# Designing a minibinder for an exonuclease domain-containing protein

The target is an exonuclease domain-containing protein from Alphaproteobacteria, and the sequence shown may be just one domain of it.

Target sequence: MIPTYLVFDTETTGLPVRSARGEPPVPADDPRQPRVLSFAAIVANADGHEISRDKIYVRPEGFTVAECDARAIADGKRPASEINGLNDDFLNEYGHPIGAVLDIWNQAIDGGLIPVAFNAQFDTKMMRGELRSAGMPDRFEETPNICAMKALWPYRAEGLDVKSGGFVSLAIACEYFGIVNENAHDAMADAEAARAILERLIRDDRLPNPTLRTAKNHGATL

The starting binder is a helical miniprotein of 93 residues: ITQKEVEELSVSSREGFGSSEDNPFAQALKEFILAQFNPPAQKIISLAFDQFIKEEGPELKNASVEQLEDYFDEYFMKNPQKFAEQAKEEAKQ

Here is the predicted structure of the unmutated complex.
Amino acid sequence: MIPTYLVFDTETTGLPVRSARGEPPVPADDPRQPRVLSFAAIVANADGHEISRDKIYVRPEGFTVAECDARAIADGKRPASEINGLNDDFLNEYGHPIGAVLDIWNQAIDGGLIPVAFNAQFDTKMMRGELRSAGMPDRFEETPNICAMKALWPYRAEGLDVKSGGFVSLAIACEYFGIVNENAHDAMADAEAARAILERLIRDDRLPNPTLRTAKNHGATL
Amino acid sequence: ITQKEVEELSVSSREGFGSSEDNPFAQALKEFILAQFNPPAQKIISLAFDQFIKEEGPELKNASVEQLEDYFDEYFMKNPQKFAEQAKEEAKQ
């Protein structure tokens, strides 16, 4: 019954921009970094069972999806709108200011919830960027989180099939666990898939030990 | 161990990073990275991390913890099966 996890997913205008080796990191709030276009969150208890959910589309402000798509095409990359289906007309009509997302995020962190995403390094960086761009503390340095994708490594020895040299995709993980995700690349559908994977990891006793649920990683091993 | 604790340690202990596996920053970073995996995977990741620091650590003395995570992920992803095989071989002794 106690809220424990914040399982979340973002859809964005693209992938993180990274610096060349030897160069300083590109900050999460750099104007070249992608922007959040939708946010889905599922609050789950310690067993991974859903307590509540929320989904917010974000109104693009200070940029357009069309501009980001054009930049991706110029760089020889697939535009994100082809993958996630989000465009300026839809987001300008149904989107909310980014502050609505940041309010949900900050309330969850204030409540001591542990963020969980399928690929947490990506999704938490997206949140850090939006927090910083809004002039808020990003709080990520003190916010423990769980990456469901990395926790799946033991299942590779048990028949989870990935191509050589790759991390497990959400689609492959869903196929392995029998999780139906008919609306892939929708933030809520992907967040629910991540919650179902989290529930399975908990059931199989394959999450990191309980000390990874706190702001300081010291309790379980001492 | 948290990312903040690793970064605070790196301010005081970066000297020698990449030239000794006993370096306190390298050990703290390793613990932080391993904590993101369950125990069955930790052996494989540990072998990969040690090799990563040996091969690339000297060039990365000024990288942030976030950058080091990204660089390690890229390093591991080039040939994760190498480290899985190495872990199996070490378990046979």

The site on the target includes a loop from R18 to P25, helical stretches around R128, E141 and K150 to R156, a loop at G165 to F167, and a segment near the C-terminus beginning at D205. Every effect described here is judged from a model of the complex, so structures and outcomes alike are computed, not measured.

Substitutions are always in the binder. Each variant is built on and compared with the reference, meaning the best design so far.

## Around the target's R21, E141 and K150

Problem: What is the effect of E56->R, in helix 3 of the binder?

Solution: The variant is predicted to bind worse. E56 forms a salt bridge with target R21, and arginine would replace that attraction with a pairing of positive charges. Repulsion is a likely cause, though the variant cannot be placed reliably enough to show its contacts. The starting design remains the reference.

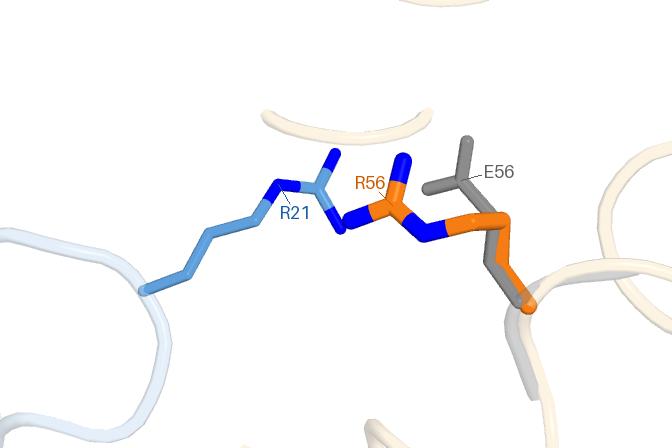
E56->R near target R21, with the variant laid onto the earlier pose; in close-ups the old side chain is gray, the new one orange and target residues blue. The close-ups each come from a single predicted structure, whose polar contacts are dashed; some don't hold up in repeat predictions, and the text doesn't count them.

Problem: How does K4->A/Q81->L, in helices 1 and 5, compare?

Solution: Predicted binding is essentially unchanged. K4 rests against target E141, and the shorter alanine loses that contact. Q81 has no consistent partner, whereas leucine lies against target G165. The changes may offset each other, or both may matter little. Neither is kept.

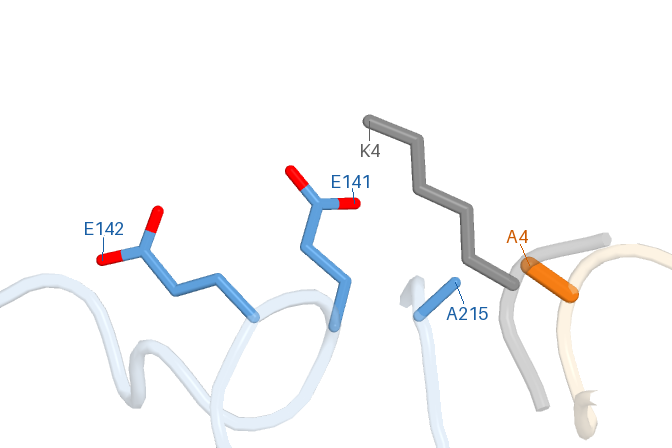
K4->A, with target E141, E142 and A215.

Problem: What follows from F37->L/L60->F, in the loops on either side of helix 3?

Solution: The pair is computed to be unfavorable. In the reference, the F37 ring lies against target K150, while L60 only grazes target R21. Leucine may cover the lysine less well, or the larger residue at 60 may fit poorly. The modelled pose is too uncertain to tell, and the reference stands.

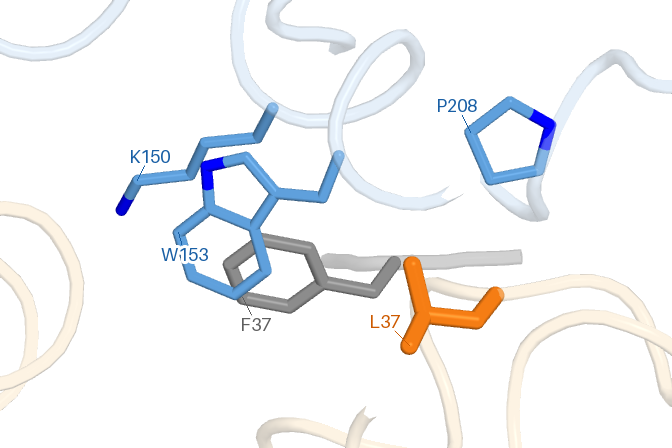
F37->L, with target K150, W153 and P208.

## The W153 face and the target's C-terminal segment

Problem: How does T2->P/I44->T, at the N-terminus and in helix 3, fare?

Solution: This variant is predicted to bind better and becomes the reference. Position 2 moves from target N217 to L212, a nonpolar neighbor suited to proline. I44 has no regular contact, but the smaller threonine settles against target W153.

The whole pose also shifts. Binder F32 reaches target T211, and binder E69 and E74 gain salt bridges to target R213 and R21, while the bridge from binder D73 to target K150 is among the contacts lost. The gain cannot be assigned to either substitution alone.

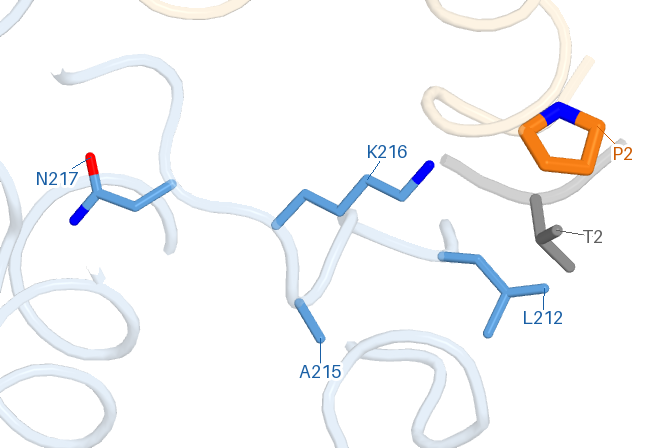
T2->P, with target L212, A215, K216 and N217.

Problem: What happens with P2->T/F37->Y/P40->E, which alters the N-terminus, the loop before helix 3 and that helix's first turn?

Solution: The combination is computed to be favorable and is carried forward. Threonine, back at position 2, still touches target L212, so that contact does not require proline. Y37 stays against target K150 but gives up the contact F37 makes with target F167. E40 keeps proline's packing on target P154 and adds a salt bridge to target R206.

The pose moves again, restoring the bridge from binder D73 to target K150 and bringing binder M77 against target R156, while binder N38 loses its hydrogen bond to the target R206 backbone. The new charge pair at position 40 is a plausible contributor, but it is not tested alone.

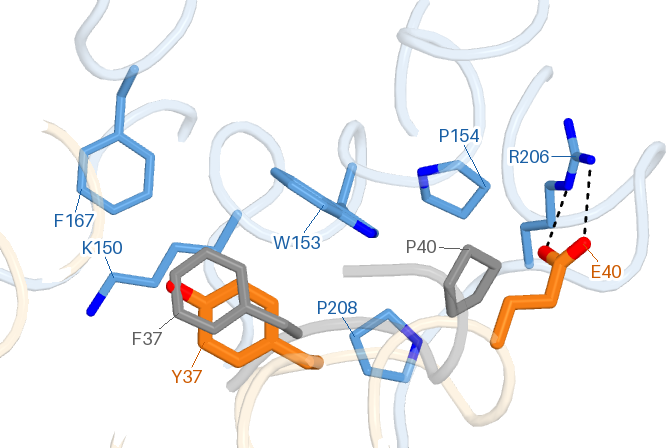
F37->Y/P40->E, with target K150, W153, P154, F167, R206 and P208.

Problem: How does the binder respond to A35->Y/L60->Q, in helix 2 and the loop after helix 3?

Solution: Binding is predicted to be worse, so neither substitution is kept. A35 only brushes target P208, N209 and T211, whereas tyrosine packs against target N209 and R213. Position 60 stays at the fringe of target R21. Binder E74 regains its bridge to R21, but binder E69 loses contact with target Q121 and K150. The bulky ring may gain its contacts at the expense of the fit nearby.

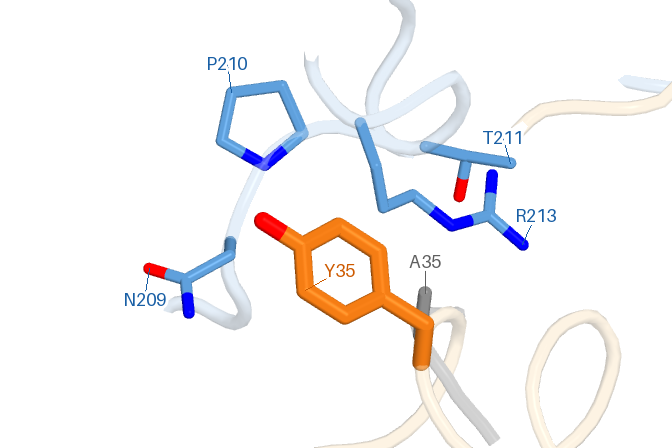
A35->Y, with target N209, P210, T211 and R213.

Problem: What does Y37->F/M77->E, in the loop before helix 3 and in helix 4, do?

Solution: It is computed to be strongly unfavorable and is dropped. F37 keeps the contact with target K150 and adds F167. M77 spreads across target R156, G166 and F167, but glutamate retains only F167 and forms no bridge to the arginine. This patch probably suits a flexible nonpolar chain better than a charge, although the missing hydroxyl at 37 may also count.

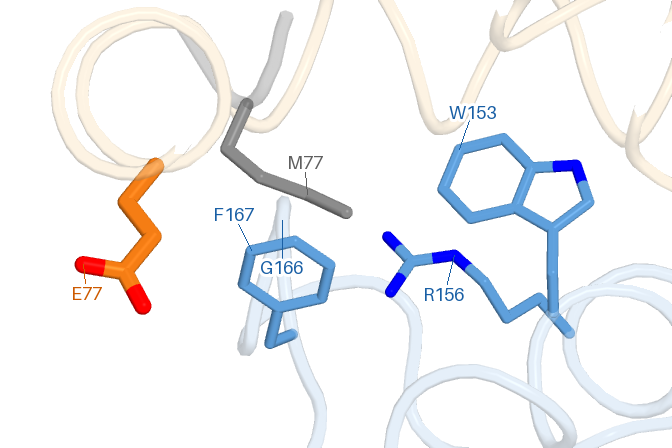
M77->E, with target W153, R156, G166 and F167.

Problem: What is the result of Y37->F/E40->A, around the beginning of helix 3?

Solution: The variant is predicted to bind much worse, leaving the reference in place. F37 again touches target K150 and F167. Alanine still meets target P154 but cannot pair with R206. Binder N38 rearranges its backbone-directed hydrogen bonds, and binder E69 and D73 lose their bridges to target K150. Weaker charge pairing could explain the drop, but the roles of the substitutions cannot be separated.

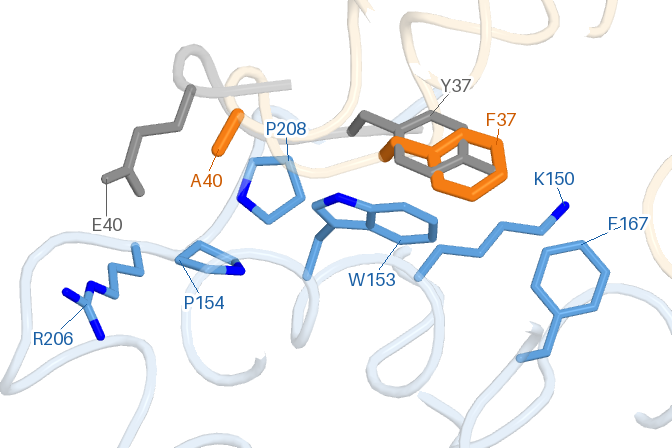
Y37->F/E40->A, with target K150, W153, P154, F167, R206 and P208.

## The target's R18 to P25 loop and the edge of the site

Problem: How does E31->R/Q67->M, in helices 2 and 4, turn out?

Solution: The pair is computed to be highly unfavorable and is discarded. Neither residue at 31 holds a contact with the target. Q67 hydrogen-bonds to target S19 and the E23 backbone while resting on P25, and methionine, lacking the amide, keeps only the packing. Binder D70 also loses its bridge to target R18. Loss of this polar hold on the loop is the likelier explanation.

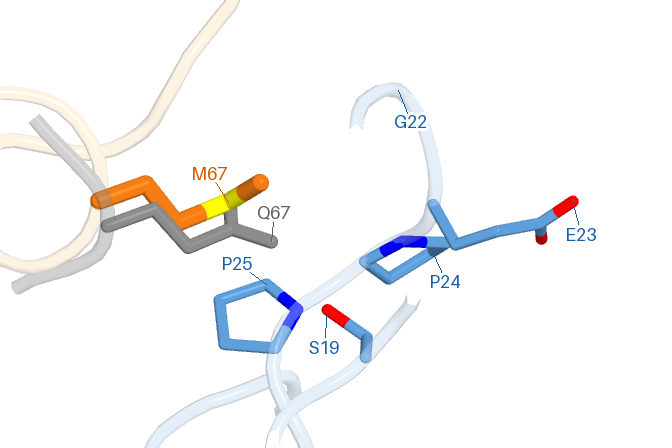
Q67->M, with target S19, G22, E23, P24 and P25.

Problem: What is the effect of P39->K, at the start of helix 3?

Solution: The substitution is computed to be neutral. Neither proline nor lysine engages the target consistently, and binder E69 slips off target Q121 at no evident cost. The reference keeps P39.

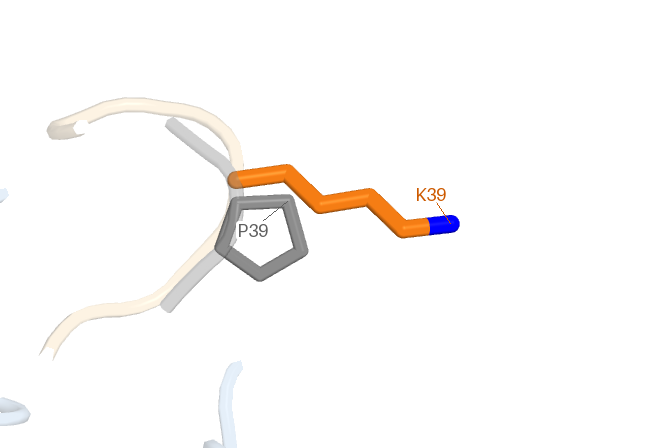
P39->K, with no target residue near enough to be drawn.

Problem: What comes of A35->V/E56->Y/E74->Y, in helices 2, 3 and 4?

Solution: Predicted binding is far worse, and the reference is retained. Valine, like alanine, only skims target P208, N209 and T211. E56 and E74 form salt bridges with target R21 and R18, whereas Y56 finds no stable partner and Y74 just reaches target F167. Binder D70, Y71 and M77 lose packing too. Together with E56->R, this suggests that the target's arginine-bearing loop prefers acidic partners.

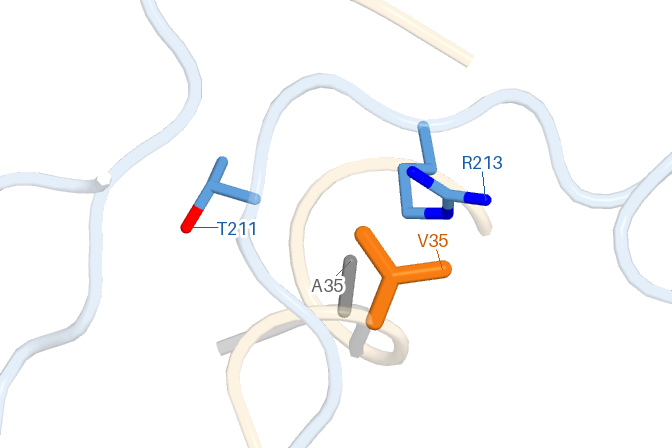
A35->V, with target T211 and R213.

## Helix 1 and the target's E141

Problem: How does Q3->M/P39->K, in helices 1 and 3, compare?

Solution: The variant is predicted to bind better and takes over as the reference. Q3 makes only glancing contact with target R128 and R213. M3 packs against target E141, and their backbones form a hydrogen bond. K39 merely grazes target N209. The pose shifts, and binder N38 recovers its hydrogen bond to the target R206 backbone.

Since P39->K alone is neutral on the same reference, Q3->M probably drives the gain, perhaps by seating helix 1 against the target.

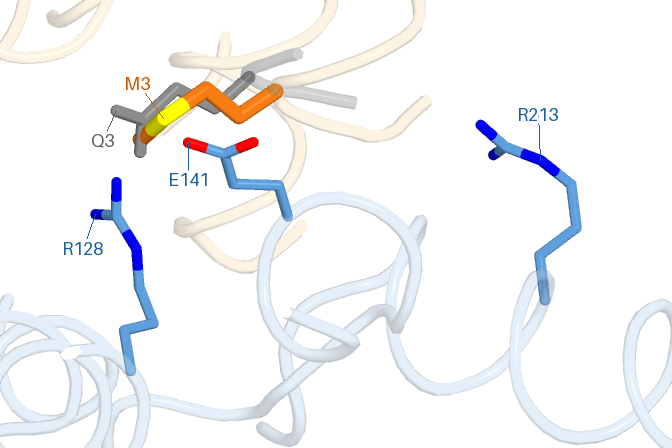
Q3->M, with target R128, E141 and R213.

Problem: What does the charge reversal E7->K, in helix 1, do?

Solution: It is computed to be favorable and joins the reference. E7 has no lasting contact, while lysine packs against target E141 and forms a salt bridge with it. Binder E5 also gains a bridge to target R213.

There are costs: K7 lies near the positive target R128 and R132, and binder E66 loses its bridge to target K125 and sits close to the negative E141. The new attractions apparently outweigh these.

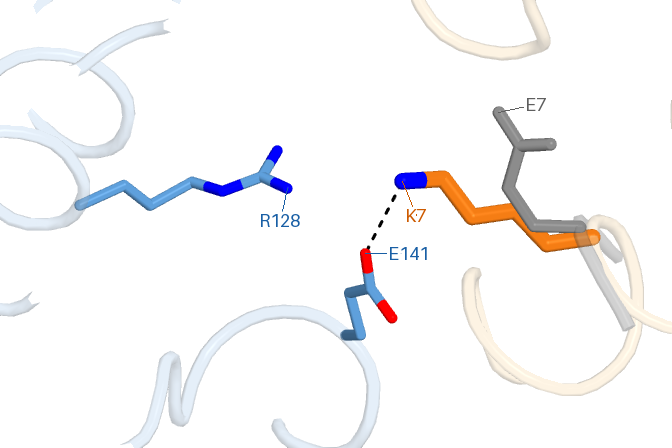
E7->K, with target R128 and E141.

## Near the target's Q121 and W153

Problem: What happens with E31->Q/E69->W, in helices 2 and 4?

Solution: The variant is predicted to bind far worse and is set aside. In the reference, E31 touches target T214 and E69 touches target Q121. Both charges are removed, and tryptophan may be too large for this polar spot. With no dependable pose for the variant, that remains conjecture.

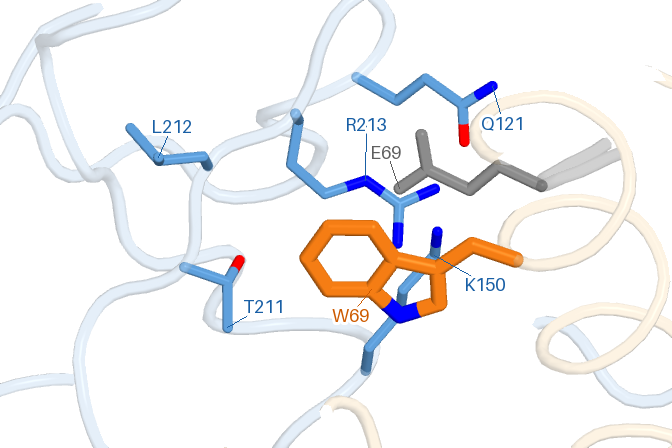
E69->W, with target Q121, K150, T211, L212 and R213.

Problem: How does Y37->F/A41->K, in helix 3 and the loop before it, fare?

Solution: The pair is computed to be very unfavorable and is not adopted. In the reference, Y37 lies on target K150 and the small A41 on target W153. A long, charged lysine could crowd that ring, but the model gives no trustworthy placement to check. Every variant containing Y37->F falls sharply, so the hydroxyl may matter, though each also carries another suspect substitution.

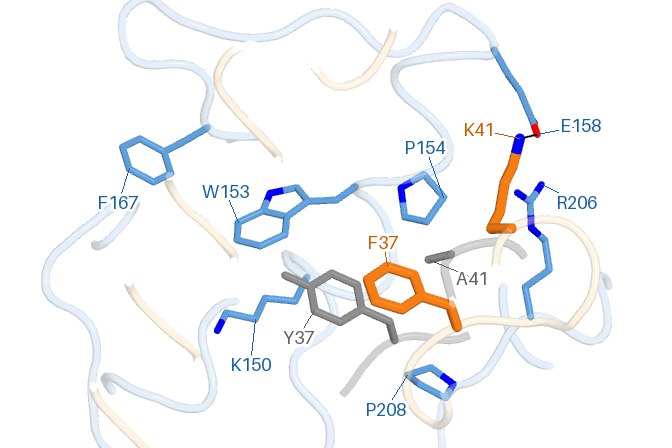
Y37->F/A41->K, with target K150, W153, P154, E158, F167, R206 and P208.

## What the target asks of a binder

The best design overall is the reference reached with E7->K. It carries Q3->M/E7->K/F37->Y/P39->K/P40->E/I44->T, has a confidently modelled interface, and is predicted to bind far better than the start.

Final sequence: ITMKEVKELSVSSREGFGSSEDNPFAQALKEFILAQYNKEAQKTISLAFDQFIKEEGPELKNASVEQLEDYFDEYFMKNPQKFAEQAKEEAKQ

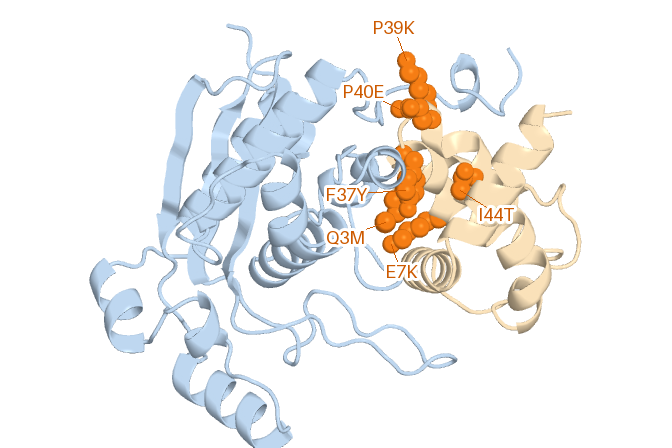
The final complex, with the target pale blue, the binder pale orange and side chains that differ from the start as orange spheres.

The predictions favor a nonpolar patch surrounded by matched charges. Target W153 is covered by binder A41, T44, F76 and P80, with small side chains at 41 and 44. Beside it, methionine at 77 spans target R156, G166 and F167, and an aromatic residue at 37, tyrosine in the best design, rests on target K150.

Around this patch, the models favor acidic binder residues facing basic target ones: E56 with R21, D70 with R18, D73 with K150 and E40 with R206. Glutamine at 67 supplies hydrogen bonds to the target's S19 and E23. Helix 1 is best served by methionine at 3 and lysine at 7, both against target E141. Position 39 appears tolerant, although its lysine pairs with target D205 in the final model.

The predictions argue against a positive charge at 56, and more tentatively, since these changes come in combinations, against removing the acids at 40 and 74, the amide at 67 or the hydroxyl at 37. The same caution applies to adding charge at 41 or 77 and bulky rings at 35 or 69.